The target was the phage ABA sandwich domain-containing protein from Paenibacillus.

Target sequence: MTYTVEQIRQQPAGEQLDARLASAFGWEHYFAKTGIVVKRQDGKTFHAHLSTTWSGMELVVEEMRAEYSLELSVPGKRYGDRWAARFGIYSEHAFAETAPHAVAIAALLALKGETA

Starting nanobody (VHH), numbered sequentially along the chain: EVQLVESGGGLVQPGGSLRLSCAASGVTYSDNIMGWFRQAPGKGREFVATHVIFEGIRRTNYADSVKGRFTISRDNAGNSVYLQMNSLRAEDTAVYYCLFQPIIRGIVDVDNKYWGQGTQVTVSS

Computed backbone of the complex, before any changes:
Amino acid sequence: MTYTVEQIRQQPAGEQLDARLASAFGWEHYFAKTGIVVKRQDGKTFHAHLSTTWSGMELVVEEMRAEYSLELSVPGKRYGDRWAARFGIYSEHAFAETAPHAVAIAALLALKGETA
Amino acid sequence: EVQLVESGGGLVQPGGSLRLSCAASGVTYSDNIMGWFRQAPGKGREFVATHVIFEGIRRTNYADSVKGRFTISRDNAGNSVYLQMNSLRAEDTAVYYCLFQPIIRGIVDVDNKYWGQGTQVTVSS
Repeated sequence: MTYTVEQIRQQPAGEQLDARLASAFGWEHYFAKTGIVVKRQDGKTFHAHLSTTWSGMELVVEEMRAEYSLELSVPGKRYGDRWAARFGIYSEHAFAETAPHAVAIAALLALKGETA
Repeated sequence: EVQLVESGGGLVQPGGSLRLSCAASGVTYSDNIMGWFRQAPGKGREFVATHVIFEGIRRTNYADSVKGRFTISRDNAGNSVYLQMNSLRAEDTAVYYCLFQPIIRGIVDVDNKYWGQGTQVTVSS
């Protein structure tokens, strides 16, 4: 099932968004009581609060920065009263109440915008 | 039942090139990961490259040791994966294994992997 851009934009922060990011990155994962646990191809395993914590956001940024620049704006500035994030100059901005959430959505939007 | 057939290995001099192929049959999962891992004698299986198809996203990942030298790709149908290996070095010598890993209900499960039998790549002068 393929999500639309609008469905991606409306996805809440949490374990399901984190799992979708993990799958898009090709990271093995499973649900634990404290969130998802991720195993990368290099064998590293960690708890991945990708869309809900700043430390989780760092993991998303590190994965995306090989191919994309990040634009991140704080609330009350250029893009209104929410956090705004974009990976790459051709992707649309994502908006959310927190930076990790905005960045997580922006990552999925950038990855979905790529063609085969 | 997923089955994987690898080909393209061989003996090559340093600086040479090889192209590995892996054809999957019995594939019933449109979302999946295919890729390549390798194992040198006396060592563990090491990540080389993966290609992800997930919810319309197509994404490649590479080990740092092969970036810029190896390229992973898929055919249009997505049932075959290829590894173009350029600028080969002695340290690339290994058995290369094709991986297929379905993505079921959005989950990439560590216990749900299919492996090929392997194809030998030897880089020697």

All structures and binding effects described here were predicted by computation, and none was measured.

Judged against the starting design, which served as the first parent, the T50G/E55M mutant had greatly diminished predicted binding. In the binder's CDR2, T50 had only grazed target Q41, while E55 had formed a salt bridge with target R20. Methionine has no charge to offer arginine, which may explain the loss, but the mutant could not be placed reliably on the target and the glycine may also have contributed. The parent was kept.

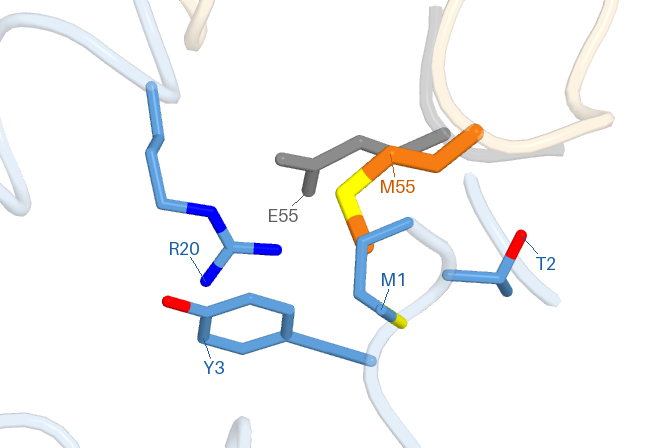
E55M on the parent's pose near target M1, T2, Y3 and R20, with the old side chain gray, the new one orange and target residues blue. The close-ups each come from a single predicted structure, whose polar contacts are dashed; the text counts only contacts that most of the models share.

For F54L with I103F, the computed outcome was strongly negative for binding. The binder's F54, in CDR2, had rested against R20, S23 and A24 on a target helix, and I103 in CDR3 had brushed S23. Leucine may cover that helix less well than a flat ring, or the new phenylalanine may have crowded it. No dependable pose emerged to distinguish these possibilities.

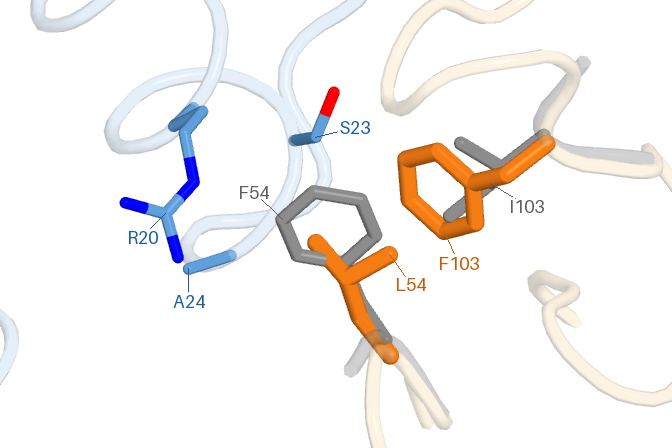
F54L and I103F on the parent's pose, with target R20, S23 and A24.

Introduced into the parent, I33P and G106Y sharply loosened predicted binding. The binder's I33, in CDR1, had lain against target G26, and the backbone of G106 in CDR3 had hydrogen-bonded to target S23 and H29. Proline restricts the backbone and tyrosine adds a large ring where there was no side chain, so either could have distorted its loop. The mutant's placement was uncertain.

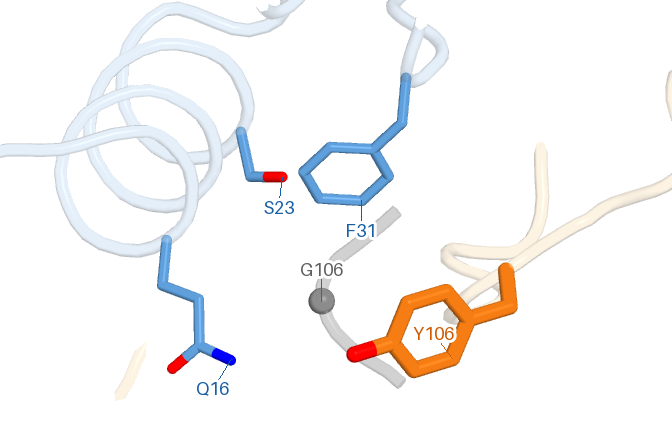
G106Y on the parent's pose, with target Q16, S23 and F31.

The T50A/R58S mutant behaved in the model as a severely compromised binder, with no trustworthy pose. Both swaps shortened CDR2 side chains that had been marginal at the interface, T50 near target Q41 and R58 near target E114. Such faint contacts did not explain so large a loss.

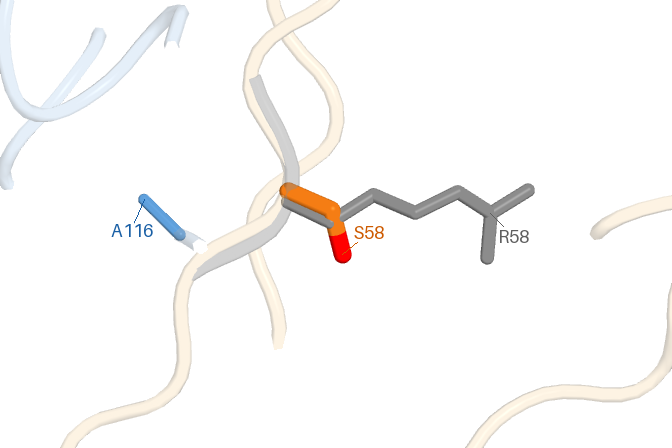
R58S, with target A116.

Relative to the parent, Q101K and D111N made the predicted interaction stronger. In the binder's CDR3, Q101 had leaned against target E28 and hydrogen-bonded to it. Lysine kept the packing and formed a salt bridge, a natural match for an acidic side chain. Binder position 111 had no lasting contact before or after, although removing its negative charge may have helped too. This mutant became the parent.

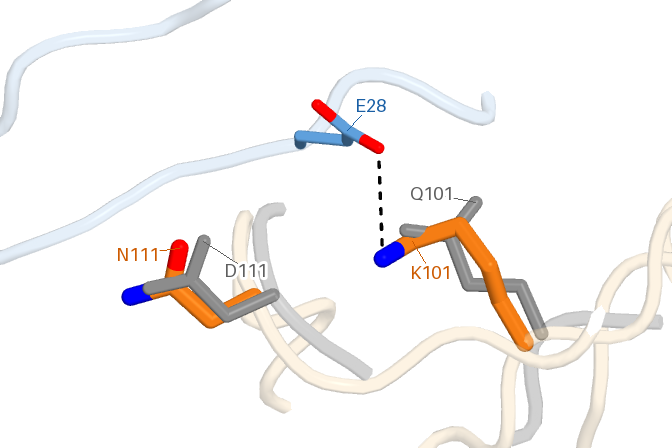
Q101K and D111N, with target E28.

Judged against the new parent, I57K with V108Q conferred much weaker predicted binding. The binder's I57, in CDR2, had packed against target L111. Its V108, in CDR3, had nestled among target S23, W27, E28 and H29, making a backbone-to-backbone hydrogen bond with H29. Both swaps put longer, polar side chains at sites of hydrophobic packing, a plausible reason why no reliable complex was found.

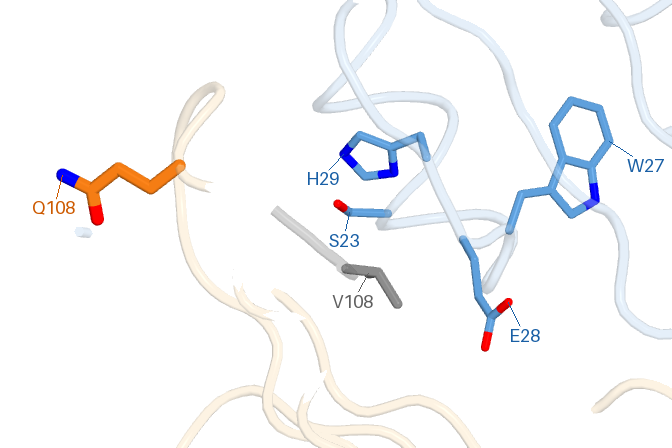
V108Q on the parent's pose, with target S23, W27, E28 and H29.

The computed effect of I103P with V108S was a steep drop in binding, again without a credible pose. Serine is small and polar, and probably could not fill the binder valine's place beside target W27. Proline at binder position 103 gave up only a glancing contact with target S23, but may have reshaped CDR3.

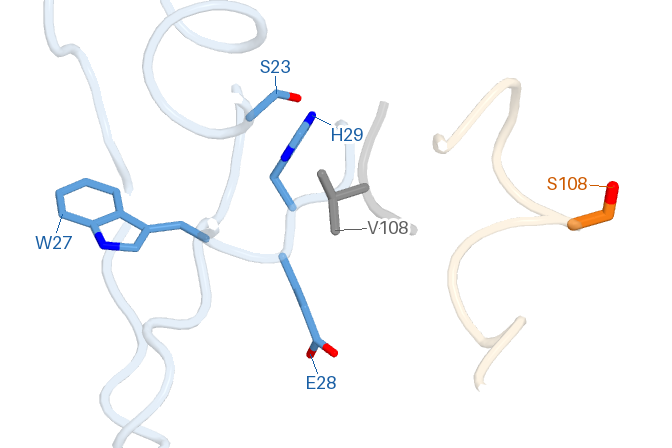
V108S on the parent's pose, with target S23, W27, E28 and H29.

Built into the parent, V52K and I57V loosened modelled binding drastically. The binder's V52, in CDR2, had sat lightly against target S23, A24 and G26, which offer a lysine no countercharge. The other swap trimmed the side chain that met target L111. The lysine seemed the more disruptive change, but the pose was too uncertain to confirm this.

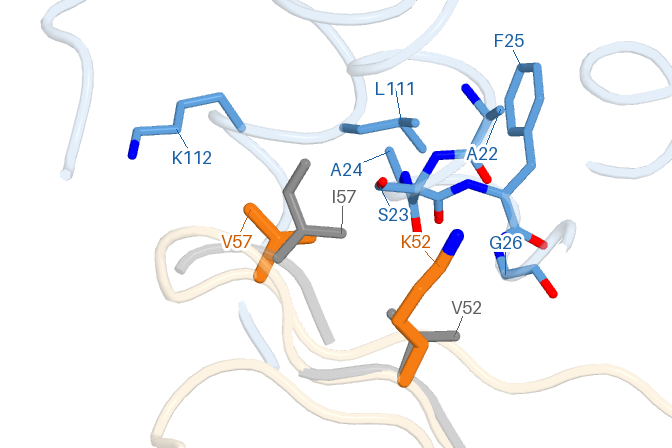
V52K and I57V on the parent's pose, with target S23, A24, G26, L111 and K112.

The E55R/G106Q mutant was predicted to be a far poorer binder and had no convincing placement. In the parent, binder E55 lay against target Y3, formed a salt bridge with R20 and hydrogen-bonded through its backbone to K112. Arginine would be expected to turn the attraction to R20 into repulsion. Glutamine meanwhile added bulk at binder G106, whose backbone had bonded to target S23.

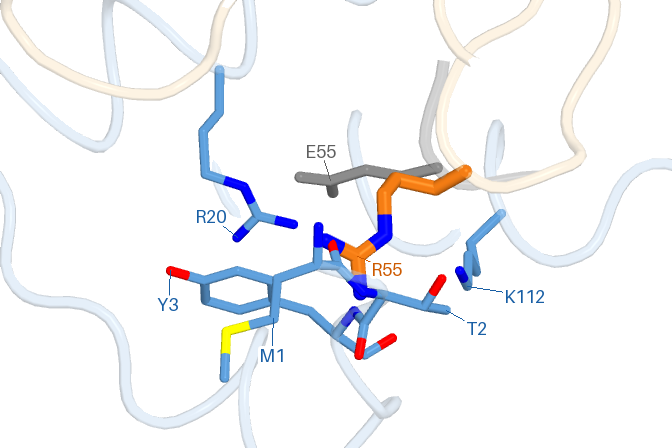
E55R on the parent's pose, with target M1, T2, Y3, R20 and K112.

Compared with the parent, G106H and D109T made the computed interaction weaker. The binder's H106 lost the glycine's hydrogen bond to target S23, and T109 lost the aspartate's faint contact with target H29. Binder I103 settled against S23, but V108 parted from target S23 and W27, and K101 lost its salt bridge to target E28. Changes spread so widely suggested that CDR3 as a whole sat differently. The parent stayed.

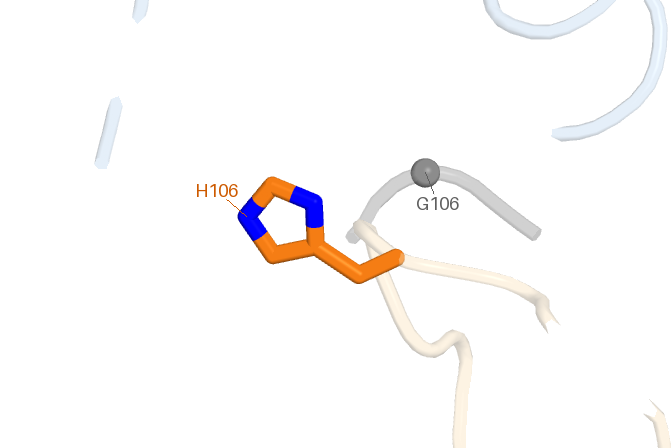
G106H, with the parent binder laid onto the mutant's pose.

Measured against the parent's prediction, I103P with G106S conferred greatly diminished binding. The binder's P103 made no persistent contact, and S106 merely skimmed target F31 instead of bonding to S23. Elsewhere in CDR3, K101 lost its salt bridge to target E28, I107 left target H29 and V108 left target S23. Either the proline or the loss of glycine's flexibility could have pulled the loop out of position.

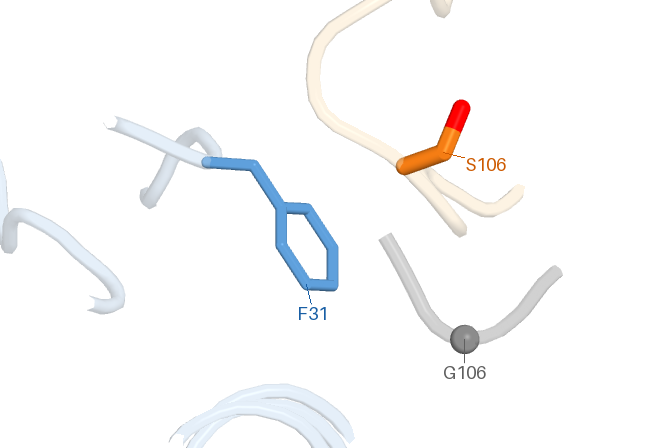
G106S and target F31, with the parent binder laid onto the mutant's pose.

For T50L with V110P, the computed outcome was positive for binding. The binder's T50, which in this parent hydrogen-bonded to target Q41, gave way to a leucine that packed against the same residue. In CDR3, V110 had only skirted target E28, H29 and Y30, whereas proline sat firmly against E28 and may have steadied the loop. Since glycine and alanine at binder position 50 had appeared in much poorer mutants, that site may reward bulk, though the credit could not be divided between the swaps. Both were carried into the new parent.

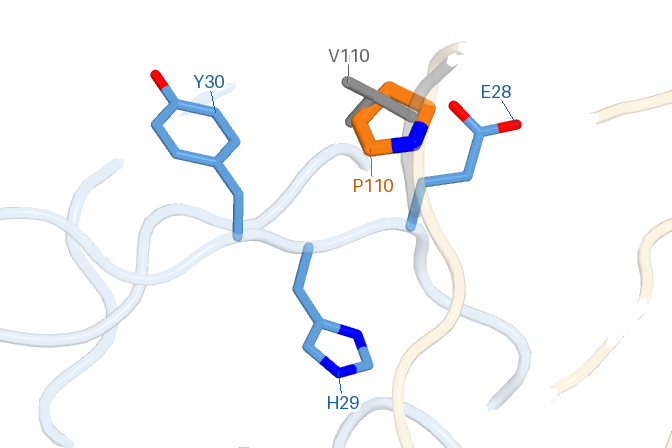
V110P, with target E28, H29 and Y30.

Added to that parent, G56L and I107N loosened predicted binding. In the binder's CDR2, G56 had been loosely in touch with target T2 and K112, while leucine packed against T2 and made a backbone hydrogen bond to T115. In CDR3, I107 had lain across target H29 and F31, and asparagine stayed against F31 but hydrogen-bonded to H29. Binder R59 lost its salt bridge to target E67. The new hydrogen bonds apparently did not repay that loss and the reduced hydrophobic cover, and both swaps were dropped.

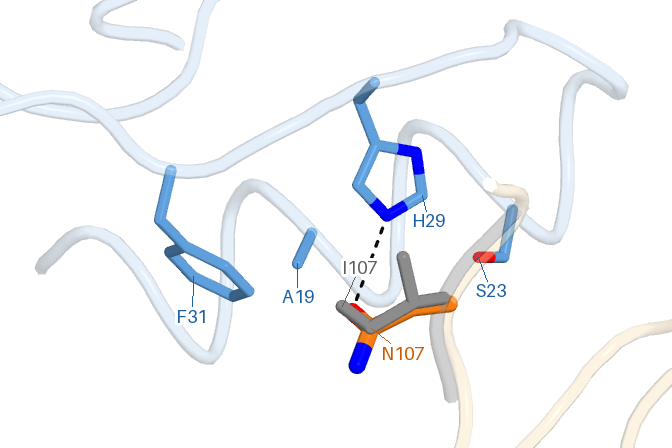
I107N, with target A19, S23, H29 and F31.

The D31E/I33V mutant behaved as an improved binder in the model. Both swaps lay in the binder's CDR1, where position 31 had no stable target contact either way and V33 touched target G26 less than isoleucine had. The gains came elsewhere: binder R59 packed against target F25, K101 hydrogen-bonded to the backbone of target G26, and K113 packed against target E28. The smaller valine may have let its neighbours settle closer, although the swapped residues' own contacts did not explain the result. This mutant became the parent.

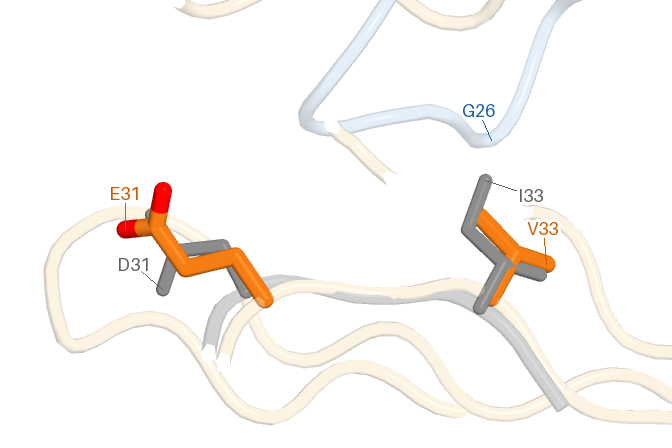
I33V and D31E, with target G26.

Relative to this parent, G106A and I107L made the predicted interaction much weaker. The binder's A106 lost the hydrogen bond to target S23, and L107 only grazed F31 where isoleucine had covered both target H29 and F31. Binder K101 also lost its bonds to target G26 and E28, and R59 came away from target F25. Both swaps were chemically mild, so this stretch of CDR3 seemed to depend on exact shape.

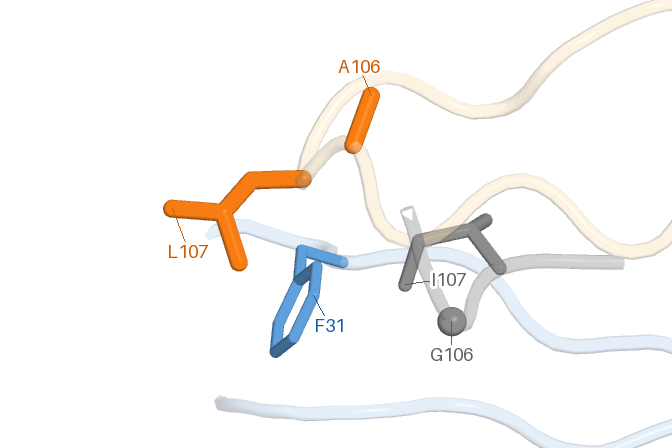
I107L, G106A and target F31, with the parent binder laid onto the mutant's pose.

Judged against the parent, I57V with R59S greatly diminished modelled binding. The binder's V57 still met target L111 and also reached K112. R59, however, had stretched from CDR2 along target F25, E63 and L111, bonding to the F25 backbone and forming salt bridges with E63 and E67. Serine kept the L111 contact and bonded to the backbone of target A24, but could not serve the acidic pair. The pose shifted, and binder K113 lost its packing against target E28. Removal of the arginine was the likelier cause.

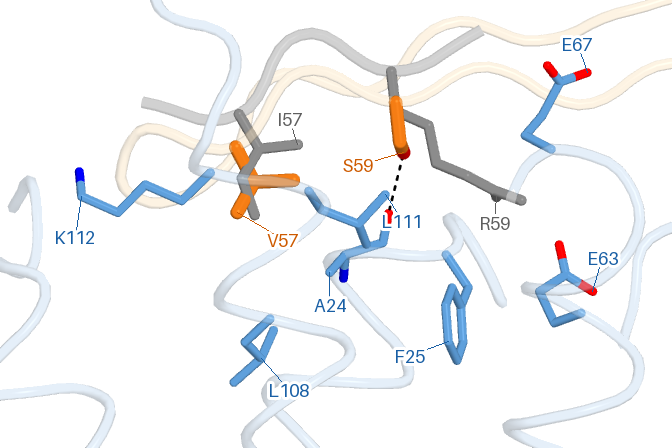
R59S and I57V, with target A24, F25, E63, E67, L111 and K112.

The computed outcome of E55I with G106L was strongly negative for binding. The binder's I55 stayed against target Y3 but lost both the packing and the salt bridge with R20. L106 packed against target R20 and made backbone hydrogen bonds to S23 and H29, while binder I103 gained contact with S23. A side chain at position 106 could therefore coexist with those bonds, which pointed to the lost charge pair as a likely cost. Neither swap was kept.

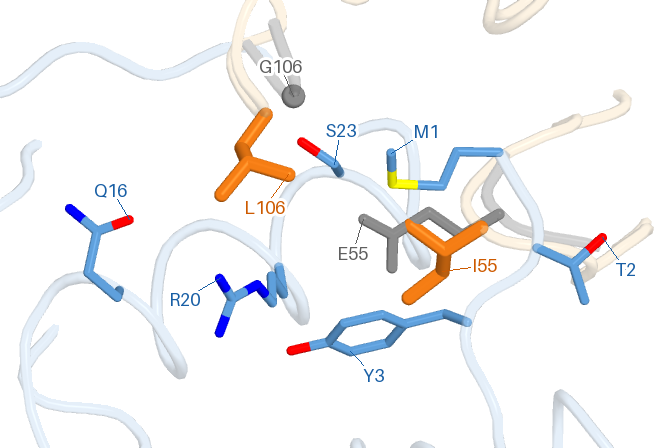
E55I and G106L, with target Y3, Q16, R20 and S23.

The best design overall carried D31E, I33V, T50L, Q101K, V110P and D111N. It was predicted to bind far better than the starting nanobody, with a confidently modelled interface.

Final sequence: EVQLVESGGGLVQPGGSLRLSCAASGVTYSENVMGWFRQAPGKGREFVALHVIFEGIRRTNYADSVKGRFTISRDNAGNSVYLQMNSLRAEDTAVYYCLFKPIIRGIVDPNNKYWGQGTQVTVSS

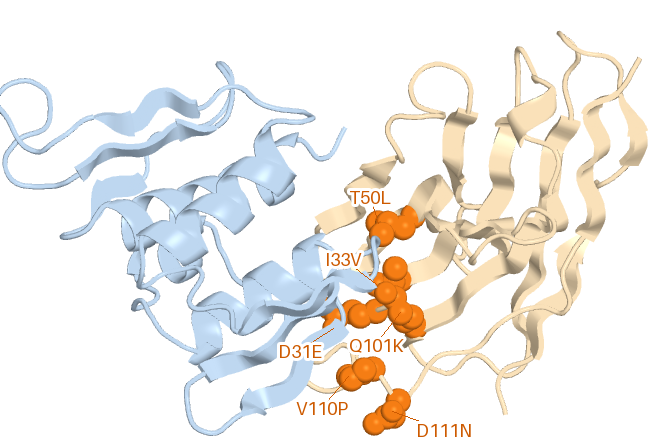
The final complex, with the target pale blue, the binder pale orange and side chains that differ from the start as orange spheres.

For this target, the predictions favored complementary charges around a closely fitted hydrophobic centre. The binder did best with an acid at 55 facing target R20, arginine at 59 reaching target E63 and E67, and lysines at 101 and 113 beside target E28, although K113 also lay near the like charge of target K39. Hydrophobic contact came from binder V52 and F54 on the target helix around A24, I57 on target L111, and F47 and L50 on target Q41. In CDR3, the favored pattern was glycine at 106, isoleucine at 107 over target H29 and F31, valine at 108 beside target W27 with its backbone paired to H29, and proline at 110 against target E28.

The predictions argued against removing or reversing the charge at binder position 55, shortening 59, shrinking 50, or putting polar side chains at 52, 57, 107 or 108. They also disfavored proline at 33 or 103, and every mutant that replaced G106 fared worse. Because the swaps always came in pairs, these preferences remain inferences about individual positions.